Student: The target is the transcriptional repressor SdpR from Coriobacteriales: MVGDGFKALSDPTRRRILELLGERDMTAGEIGEHFLQNKATLSHHLEVLREAGLVEAERRGRNVLYRLDTTVLQGLISWFLGLTETEASDEG

The starting design is an antibody Fv, numbered sequentially along each chain: VH: EVQLVQSGAEVKKPGSSVKVSCKASGGSFSSHGISWVRQAPGQGLEWMGVILPEVDFIDYAQKFQGRVTITADESTSTAYMELSSLRSEDTAVYYCARYPSPSDPDKRVYWGQGTLVTVSS VL: NFMLTQPHSVSESPGKTVTISCTRSSGTRVKLIVQWYQQRPGSAPTTVIYRNDKRASGVPDRFSGSIDSSSNSASLTISGLKTEDEADYYCQSLYILRFDIVFGGGTKLTVL

Co-folded model of the target and the binder:
Amino acid sequence: MVGDGFKALSDPTRRRILELLGERDMTAGEIGEHFLQNKATLSHHLEVLREAGLVEAERRGRNVLYRLDTTVLQGLISWFLGLTETEASDEG
Amino acid sequence: EVQLVQSGAEVKKPGSSVKVSCKASGGSFSSHGISWVRQAPGQGLEWMGVILPEVDFIDYAQKFQGRVTITADESTSTAYMELSSLRSEDTAVYYCARYPSPSDPDKRVYWGQGTLVTVSS
Amino acid sequence: NFMLTQPHSVSESPGKTVTISCTRSSGTRVKLIVQWYQQRPGSAPTTVIYRNDKRASGVPDRFSGSIDSSSNSASLTISGLKTEDEADYYCQSLYILRFDIVFGGGTKLTVL
């Protein structure tokens, strides 16, 4: 349900995280450099985004790289604008 | 057959508040996002905020954060926008706009007729 | 700051073709999705194009929309221009990364 995506988007810290990841993929450490919040709070935000499907986490050695899931975001845009259609009626 | 009917024009003094209503008919209400958009005389469209009742989501344009409150009453199919601390530059026509629901074959955005709010001393 | 830029005005003769551009201020990794609205004086806007290139119900097929992802832009094209097409035209998109609905500045179309 898209409701989880919109709930994840309701927090300004999470929106700022998505904005950063819209520029490039980042580790939690790199993301944390942009916030004053402690690491536990940041980890919670990243988990909420990951559970909503808005970001993906990929293990790269000792680090976890986060990336934006543009397919999920595109789905939220289409849903919000009322543009989601069945496969038979949508080329998009 | 979808209609959005807004409350009538208002004349307000600086520092006061205004609350504009937008009653929807001819379709479902809670499955649609409702935006408020204003247009100052001779100017373009300016988004103020949106409410999506089905998912309990409300968001405001940064410019209006702290001055605008958007609400909806699902039982009367009515959305409201309240703008506080009015200034002369808030003089504008205020529109509500309803986005299509995801399942609607009709993909038009429906607009209310507009509500002129004039702020003058 | 996310912005949609349109030319302030365009003009063309009846029967000709006009194109109105709408350019997103910064590239993001999110696909550009644009709606187009027509607004005649004294009236509320009406939908012309949704989802980049789909015509709203009742809109003549001489109206078309397109996007160019490489230039972060959308275009509204009106062929066979008629005097009743004289109006203001707005593009609109959603900046999902901050969840902002954004309108372009509007383009006044004059049909000479």
């Amino acid at each position: 349900m898209v409701g989880d995506g919109f709930k994840a988007l309701s927090d300004p810290t999470r929106r700022r995280i998505l904005e950063l990841l819209g520029e490039r993929d980042m580790t939690a450490g790199e993301i944390g450099e942009h916030f004053l919040q402690n690491k536990a709070t940041l980890s919670h935000h990243l988990e909420v985004l990951r559970e909503a499907g808005l970001v993906e986490a990929e293990r790269r050695g000792r680090n976890v790289l986060y990336r934006l899931d543009t397919t999920v975001l595109q789905g939220l845009i289409s849903w919000f604008l009322g543009l989601t259609e069945t496969e038979a009626s949508d080329e998009g | 057959e979808v209609q959005l009917v807004q409350s009538g024009a208002e004349v307000k003094k600086p520092g006061s508040s205004v609350k504009v209503s937008c009653k929807a008919s001819g379709g479902s209400f809670s499955s649609h996002g409702i935006s408020w958009v204003r247009q100052a005389p001779g100017q373009g469209l300016e988004w103020m905020g949106v409410i999506l009742p089905e998912v309990d989501f409300i968001d405001y344009a940064q410019k209006f954060q702290g001055r605008v409150t958007i609400t909806a009453d699902e039982s009367t199919s009515t959305a409201y926008m309240e703008l506080s601390s009015l200034r002369s530059e808030d003089t504008a026509v205020y529109y509500c706009a309803r986005y299509p629901s995801p399942s609607d074959p009709d993909k038009r955005v429906y607009w209310g007729q507009g509500t002129l709010v004039t702020v003058s001393s | 700051n996310f912005m949609l830029t349109q030319p302030h005005s365009v003009s063309e003769s009846p029967g000709k073709t006009v194109t109105i551009s709408c350019t997103r201020s910064s590239g993001t990794r999110v696909k550009l999705i644009v709606q187009w609205y027509q607004q005649r004086p004294g009236s509320a806007p009406t939908t012309v194009i949704y989802r980049n290139d789909k015509r709203a119900s009742g809109v003549p097929d001489r109206f078309s929309g397109s996007i160019d992802s490489s230039s972060n832009s959308a275009s509204l094209t009106i062929s066979g221009l008629k005097t009743e097409d004289e109006a203001d035209y707005y593009c609109q998109s959603l900046y999902i990364l901050r969840f902002d609905i954004v309108f372009g500045g509007g383009t006044k179309l004059t049909v000479l």

How does it sit?

Tutor: All structures and binding effects here are computed, not measured. Heavy-chain L52, V55 and F57 gather around target F6, while light-chain L94, I96 and I101 cover the target's hydrophobic L73, I77 and F80. Light-chain R29 and R98 form salt bridges with target D25 and E19, respectively.

Student: The first design combines heavy-chain D59->E with light-chain K31->Y and R51->T. Beforehand, D59 grazes target R15, while K31 and R51 hydrogen-bond to target Q74 and L83, respectively. What happens?

Tutor: Together they are expected to enhance affinity, making this the current lead. E59 forms a salt bridge with target R15, Y31 rests against target Q74, and T51 touches target L83 without the hydrogen bond. Glutamate's reach may help, but the credit is shared.

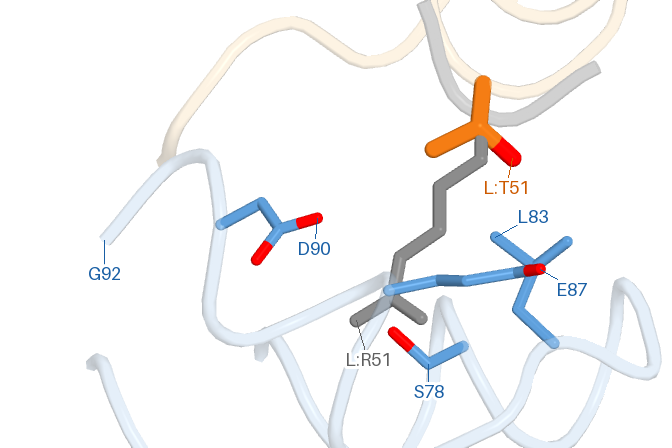
Light-chain R51->T, old side chain gray and new orange, with target residues including L83 and E87 in blue. These views use one predicted model apiece and draw its polar contacts as dashes; the description keeps to bonds found in a majority of the models.

Student: Suppose heavy-chain E59->D and light-chain Y31->K reverse the changes beside target R15 and Q74, while heavy-chain P105->D alters a residue without steady contact?

Tutor: That is expected to reduce affinity. D59 still pairs with target R15 and K31 regains its backbone hydrogen bond, but light-chain contacts with target L73 and E87 disappear, which may contribute.

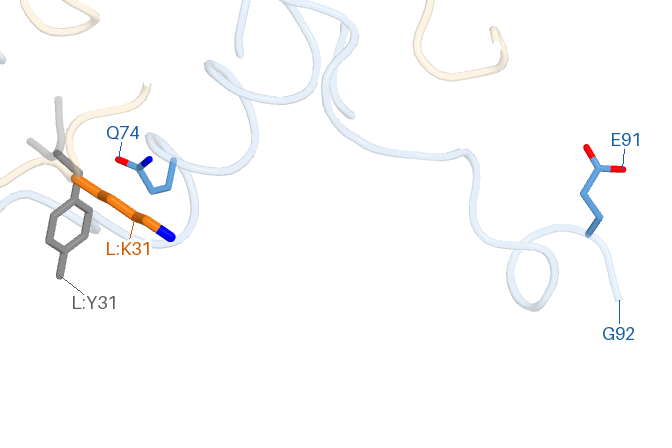
Light-chain Y31->K near target Q74.

Student: And heavy-chain E59->D alone, shortening the partner of target R15?

Tutor: Expected affinity falls sharply, and no reliable binding pose emerges. Length may matter, though other designs hold a pose with aspartate, so the severity is unexplained.

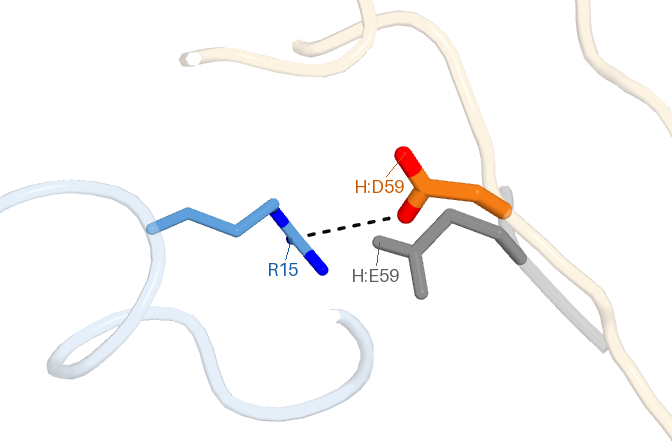
Heavy-chain E59->D near target R15.

Student: What about light-chain D53->G, where the aspartate has no consistent contact?

Tutor: Affinity is expected to stay about the same, so the current lead keeps D53. Glycine only brushes target G92, suggesting a peripheral position.

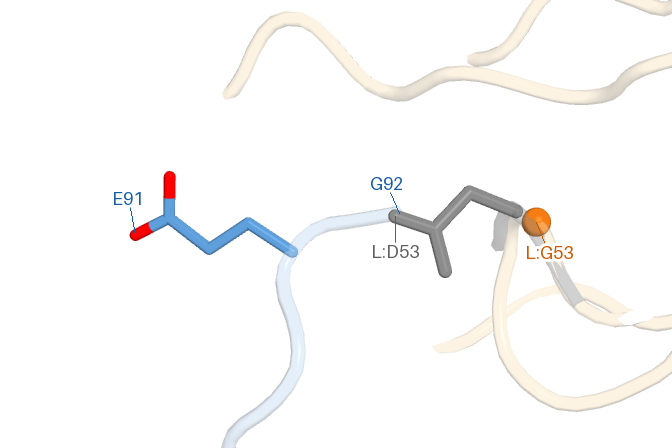
Light-chain D53->G near target E91 and G92.

Student: Heavy-chain P100, in CDR-H3, lies against target L81 and G82. How does P100->W fare?

Tutor: It is expected to reduce affinity greatly. Tryptophan hydrogen-bonds to the backbone of target G82 and touches L83, but leaves L81, and heavy-chain K107 loses its own hold on G82. The bulky ring probably displaces a useful neighbor.

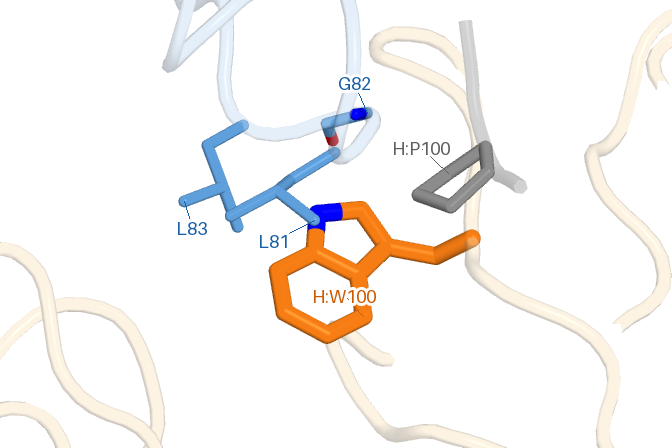
Heavy-chain P100->W near target L81, G82 and L83.

Student: Light-chain R98, in CDR-L3, leans on target E19. What does R98->V do?

Tutor: Reduced affinity is expected. Valine merely skims target R15, and likely lacks the length and positive charge that suit the acidic E19.

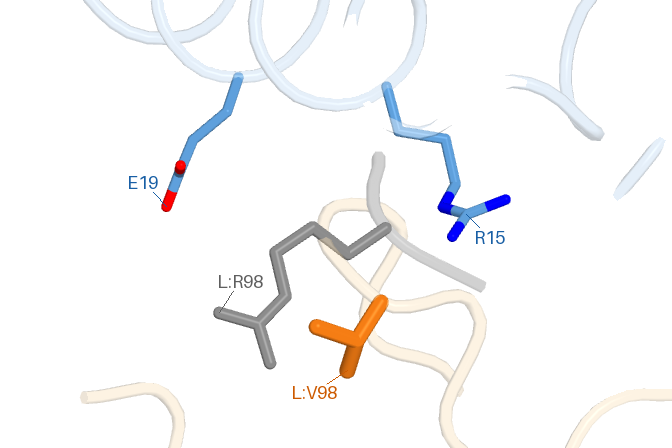
Light-chain R98->V near target R15 and E19.

Student: Heavy-chain F57, in CDR-H2, sits against target F6. What about F57->Y?

Tutor: A large reduction in affinity is expected, with no dependable pose. Tyrosine adds only a hydroxyl, which may be hard to accommodate in this hydrophobic patch.

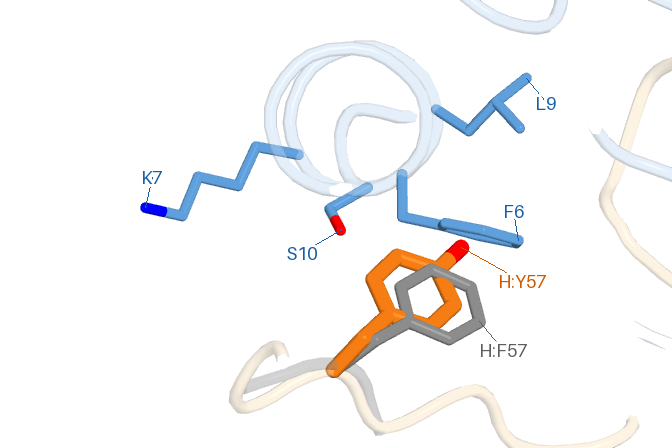
Heavy-chain F57->Y laid onto the earlier design's pose, near target F6, L9 and S10.

Student: Light-chain N52, in CDR-L2, makes no lasting target contact. What follows from N52->R?

Tutor: The change is expected to reduce affinity severely. The antibody cannot be placed with confidence, so contacts offer no explanation.

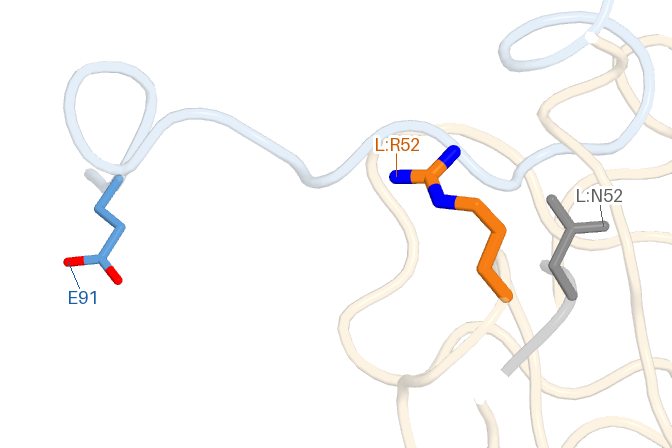
Light-chain N52->R near target E91.

Student: Consider heavy-chain F57->V and K107->S with light-chain T51->L. The old residues touch target F6, G82 and L83, respectively.

Tutor: Expected affinity drops steeply, and the pose is uncertain. Removing F57's ring or K107's hydrogen bond could be responsible, but the effects cannot be separated.

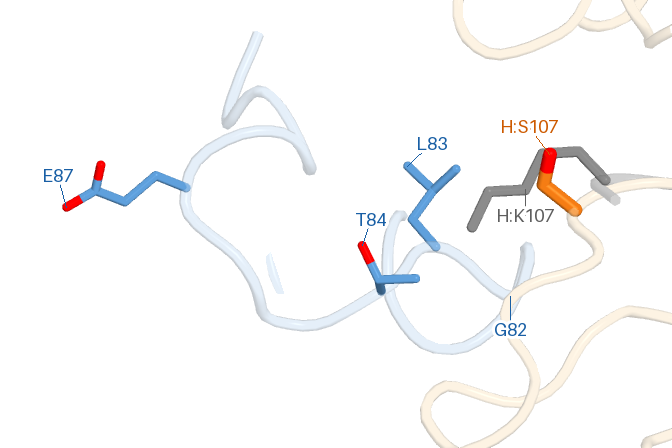
Heavy-chain K107->S near target G82, L83 and T84.

Student: Light-chain Y95 lies against target E19 and hydrogen-bonds to it. What about Y95->G?

Tutor: That is expected to reduce affinity substantially. Glycine loses both interactions, and heavy-chain contacts with target G3, F6 and F80 slip despite some light-chain gains. A more flexible CDR-L3 may shift the whole fit.

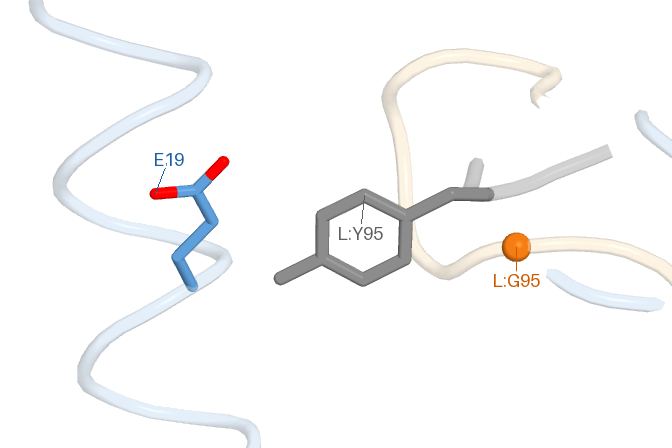
Light-chain Y95->G near target E19.

Student: Take light-chain T28->I, R29->F and L94->P together. T28 grazes target G22, R29 bonds with target D25 and the L21 backbone, and L94 covers target I77 and F80.

Tutor: Much weaker affinity is expected. I28 and F29 make no stable contact, while P94 trades target F80 for L81. Phenylalanine cannot replace arginine's polar bonds, and proline may distort its loop, but neither cause is isolated.

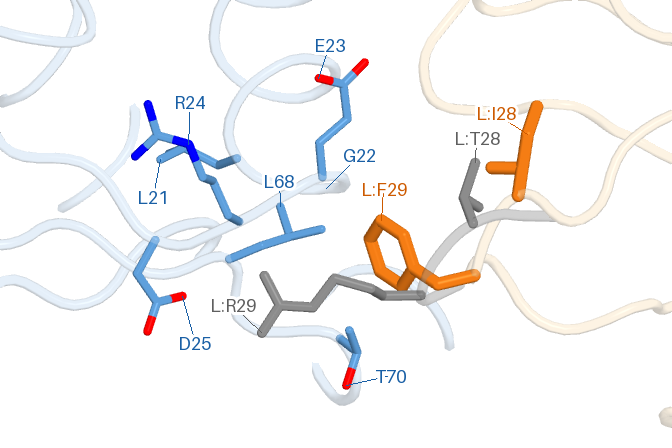
Light-chain R29->F and T28->I near target L21, G22, R24 and D25.

Student: What of light-chain N52->Q, lengthening that noncontacting asparagine?

Tutor: It is expected to reduce affinity greatly. Glutamine finds no steady partner, and heavy-chain L52 and V55 lose target F6. Since arginine also fares badly, asparagine may support the loop's shape.

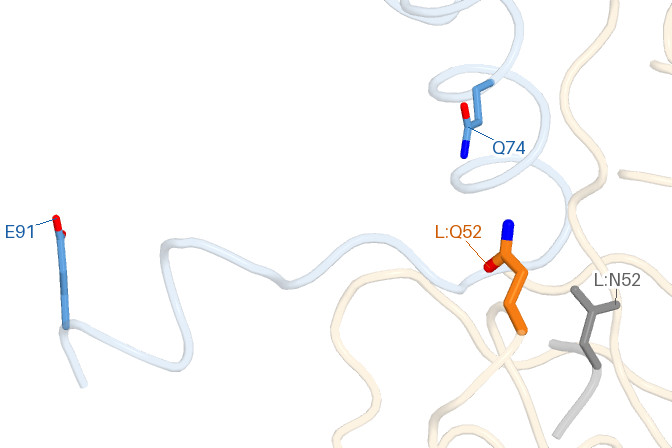
Light-chain N52->Q near target Q74 and E91.

Student: How about heavy-chain E59->R with light-chain L94->Y and F99->V? E59 pairs with target R15, L94 touches target I77 and F80, and F99 spans target F6 and F80.

Tutor: This design is expected to reduce affinity. R59 puts positive charge beside target R15, while Y94 and V99 both leave target F80 for other hydrophobic contacts. Repulsion and lost aromatic packing are both plausible causes.

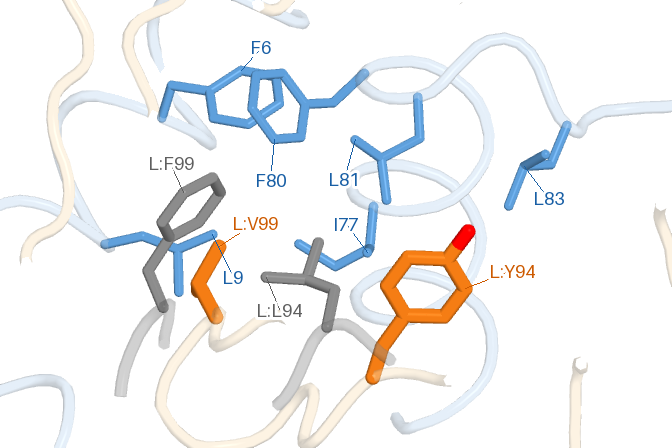
Light-chain F99->V and L94->Y near target F6, I77 and F80.

Student: Heavy-chain H32, in CDR-H1, has no regular target partner. What does H32->R do?

Tutor: It is expected to enhance affinity greatly, and this design becomes the current lead. Arginine lies against target W79 and hydrogen-bonds to the backbone of W79 and T84, while heavy-chain E54 also meets W79. Reaching those backbone carbonyls apparently outweighs losses elsewhere, including heavy-chain K107's hydrogen bond.

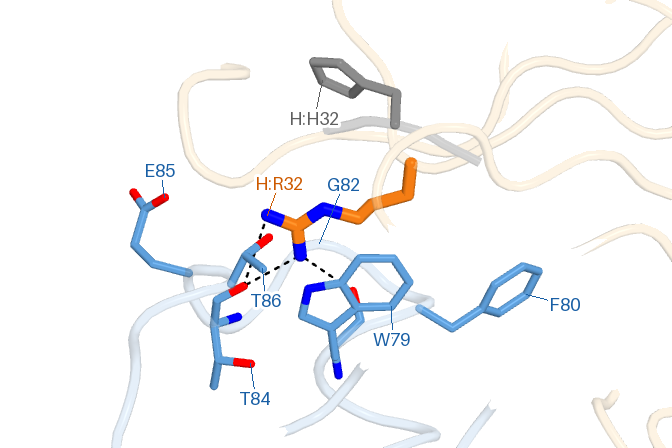
Heavy-chain H32->R near target W79 and T84.

Student: Light-chain T51 now only brushes target L81 and L83. What about T51->W?

Tutor: Expected affinity is much reduced. Tryptophan contacts target I77, S78, L81 and L83, but light-chain Y95 loses its hydrogen bond to target E19. The added bulk may push the partners out of register.

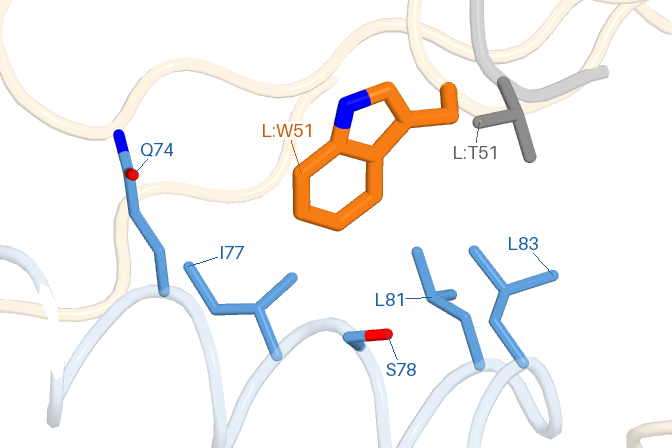
Light-chain T51->W near target I77, S78, L81 and L83.

Student: Light-chain Y31 lightly touches target Q74 in the current lead. And Y31->E?

Tutor: Enhanced affinity is expected, and the change joins the current lead. Glutamate touches target Q74 just as lightly, so contacts do not explain the gain.

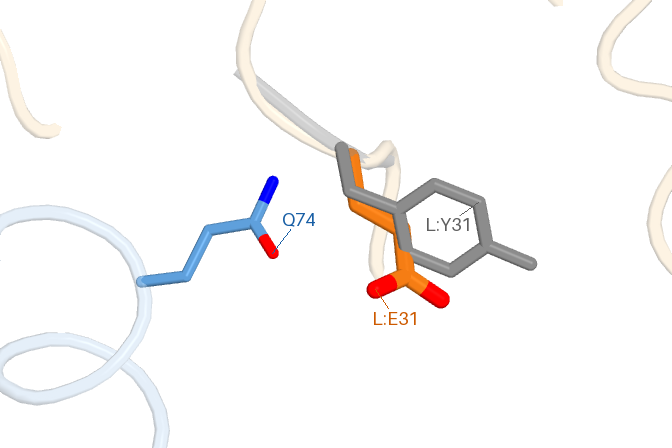
Light-chain Y31->E near target Q74.

Student: What about heavy-chain F57->L and Y99->L with light-chain I96->W? F57 meets target F6 and L9, Y99 meets target F80, and I96 meets target L9, L73 and I77.

Tutor: The combination is expected to reduce affinity sharply. L57 and W96 both lose target L9, L99 scarcely reaches target F80, and heavy-chain R32 loses its bond to target T84. Reshaping the hydrophobic center may disturb its edges, though no single change can be blamed.

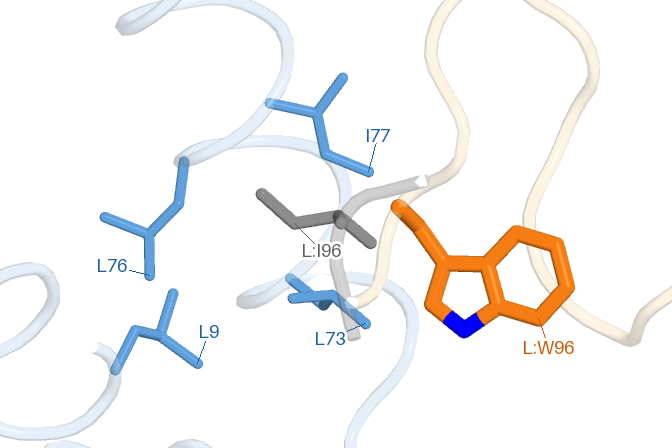
Light-chain I96->W near target L9, L73 and I77.

Student: Which design comes out best overall?

Tutor: The one carrying heavy-chain H32->R and D59->E with light-chain K31->E and R51->T. Together these are expected to enhance affinity greatly over the start, and the interface is confidently predicted. Its sequence is: VH: EVQLVQSGAEVKKPGSSVKVSCKASGGSFSSRGISWVRQAPGQGLEWMGVILPEVDFIEYAQKFQGRVTITADESTSTAYMELSSLRSEDTAVYYCARYPSPSDPDKRVYWGQGTLVTVSS VL: NFMLTQPHSVSESPGKTVTISCTRSSGTRVELIVQWYQQRPGSAPTTVIYTNDKRASGVPDRFSGSIDSSSNSASLTISGLKTEDEADYYCQSLYILRFDIVFGGGTKLTVL

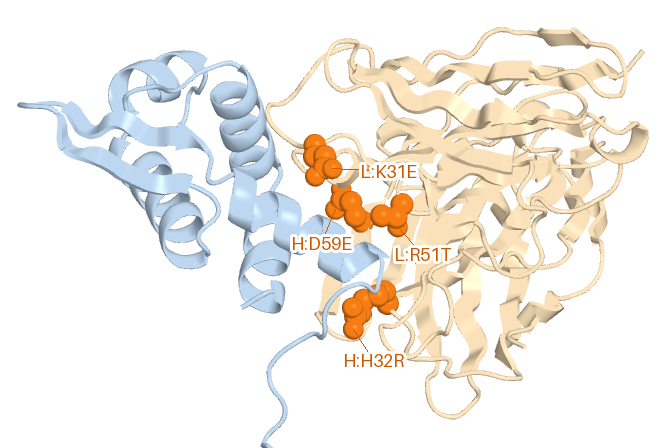
The final complex, target pale blue and binder pale orange, with side chains that differ from the start as orange spheres.

Student: So what does this target want from a binder?

Tutor: The predictions favor a closely fitted hydrophobic center over target F6, L9, I77 and F80, with aromatic heavy-chain F57 and Y99 and light-chain F99 beside aliphatic light-chain L94 and I96. Of these, only F57 is changed on its own.

Around that center, they favor long polar side chains: heavy-chain R32 for the target's W79 and T84 backbone, heavy-chain E59 for target R15, light-chain Y95 and R98 for target E19, and probably light-chain R29 for target D25. They also prefer light-chain E31 and N52, for reasons the contacts leave open.

They disfavor tryptophan at heavy-chain 100 or light-chain 51, a hydroxyl on heavy-chain F57, and shorter partners for target R15 and E19. Extra contact appears to help little when it unsettles the existing fit.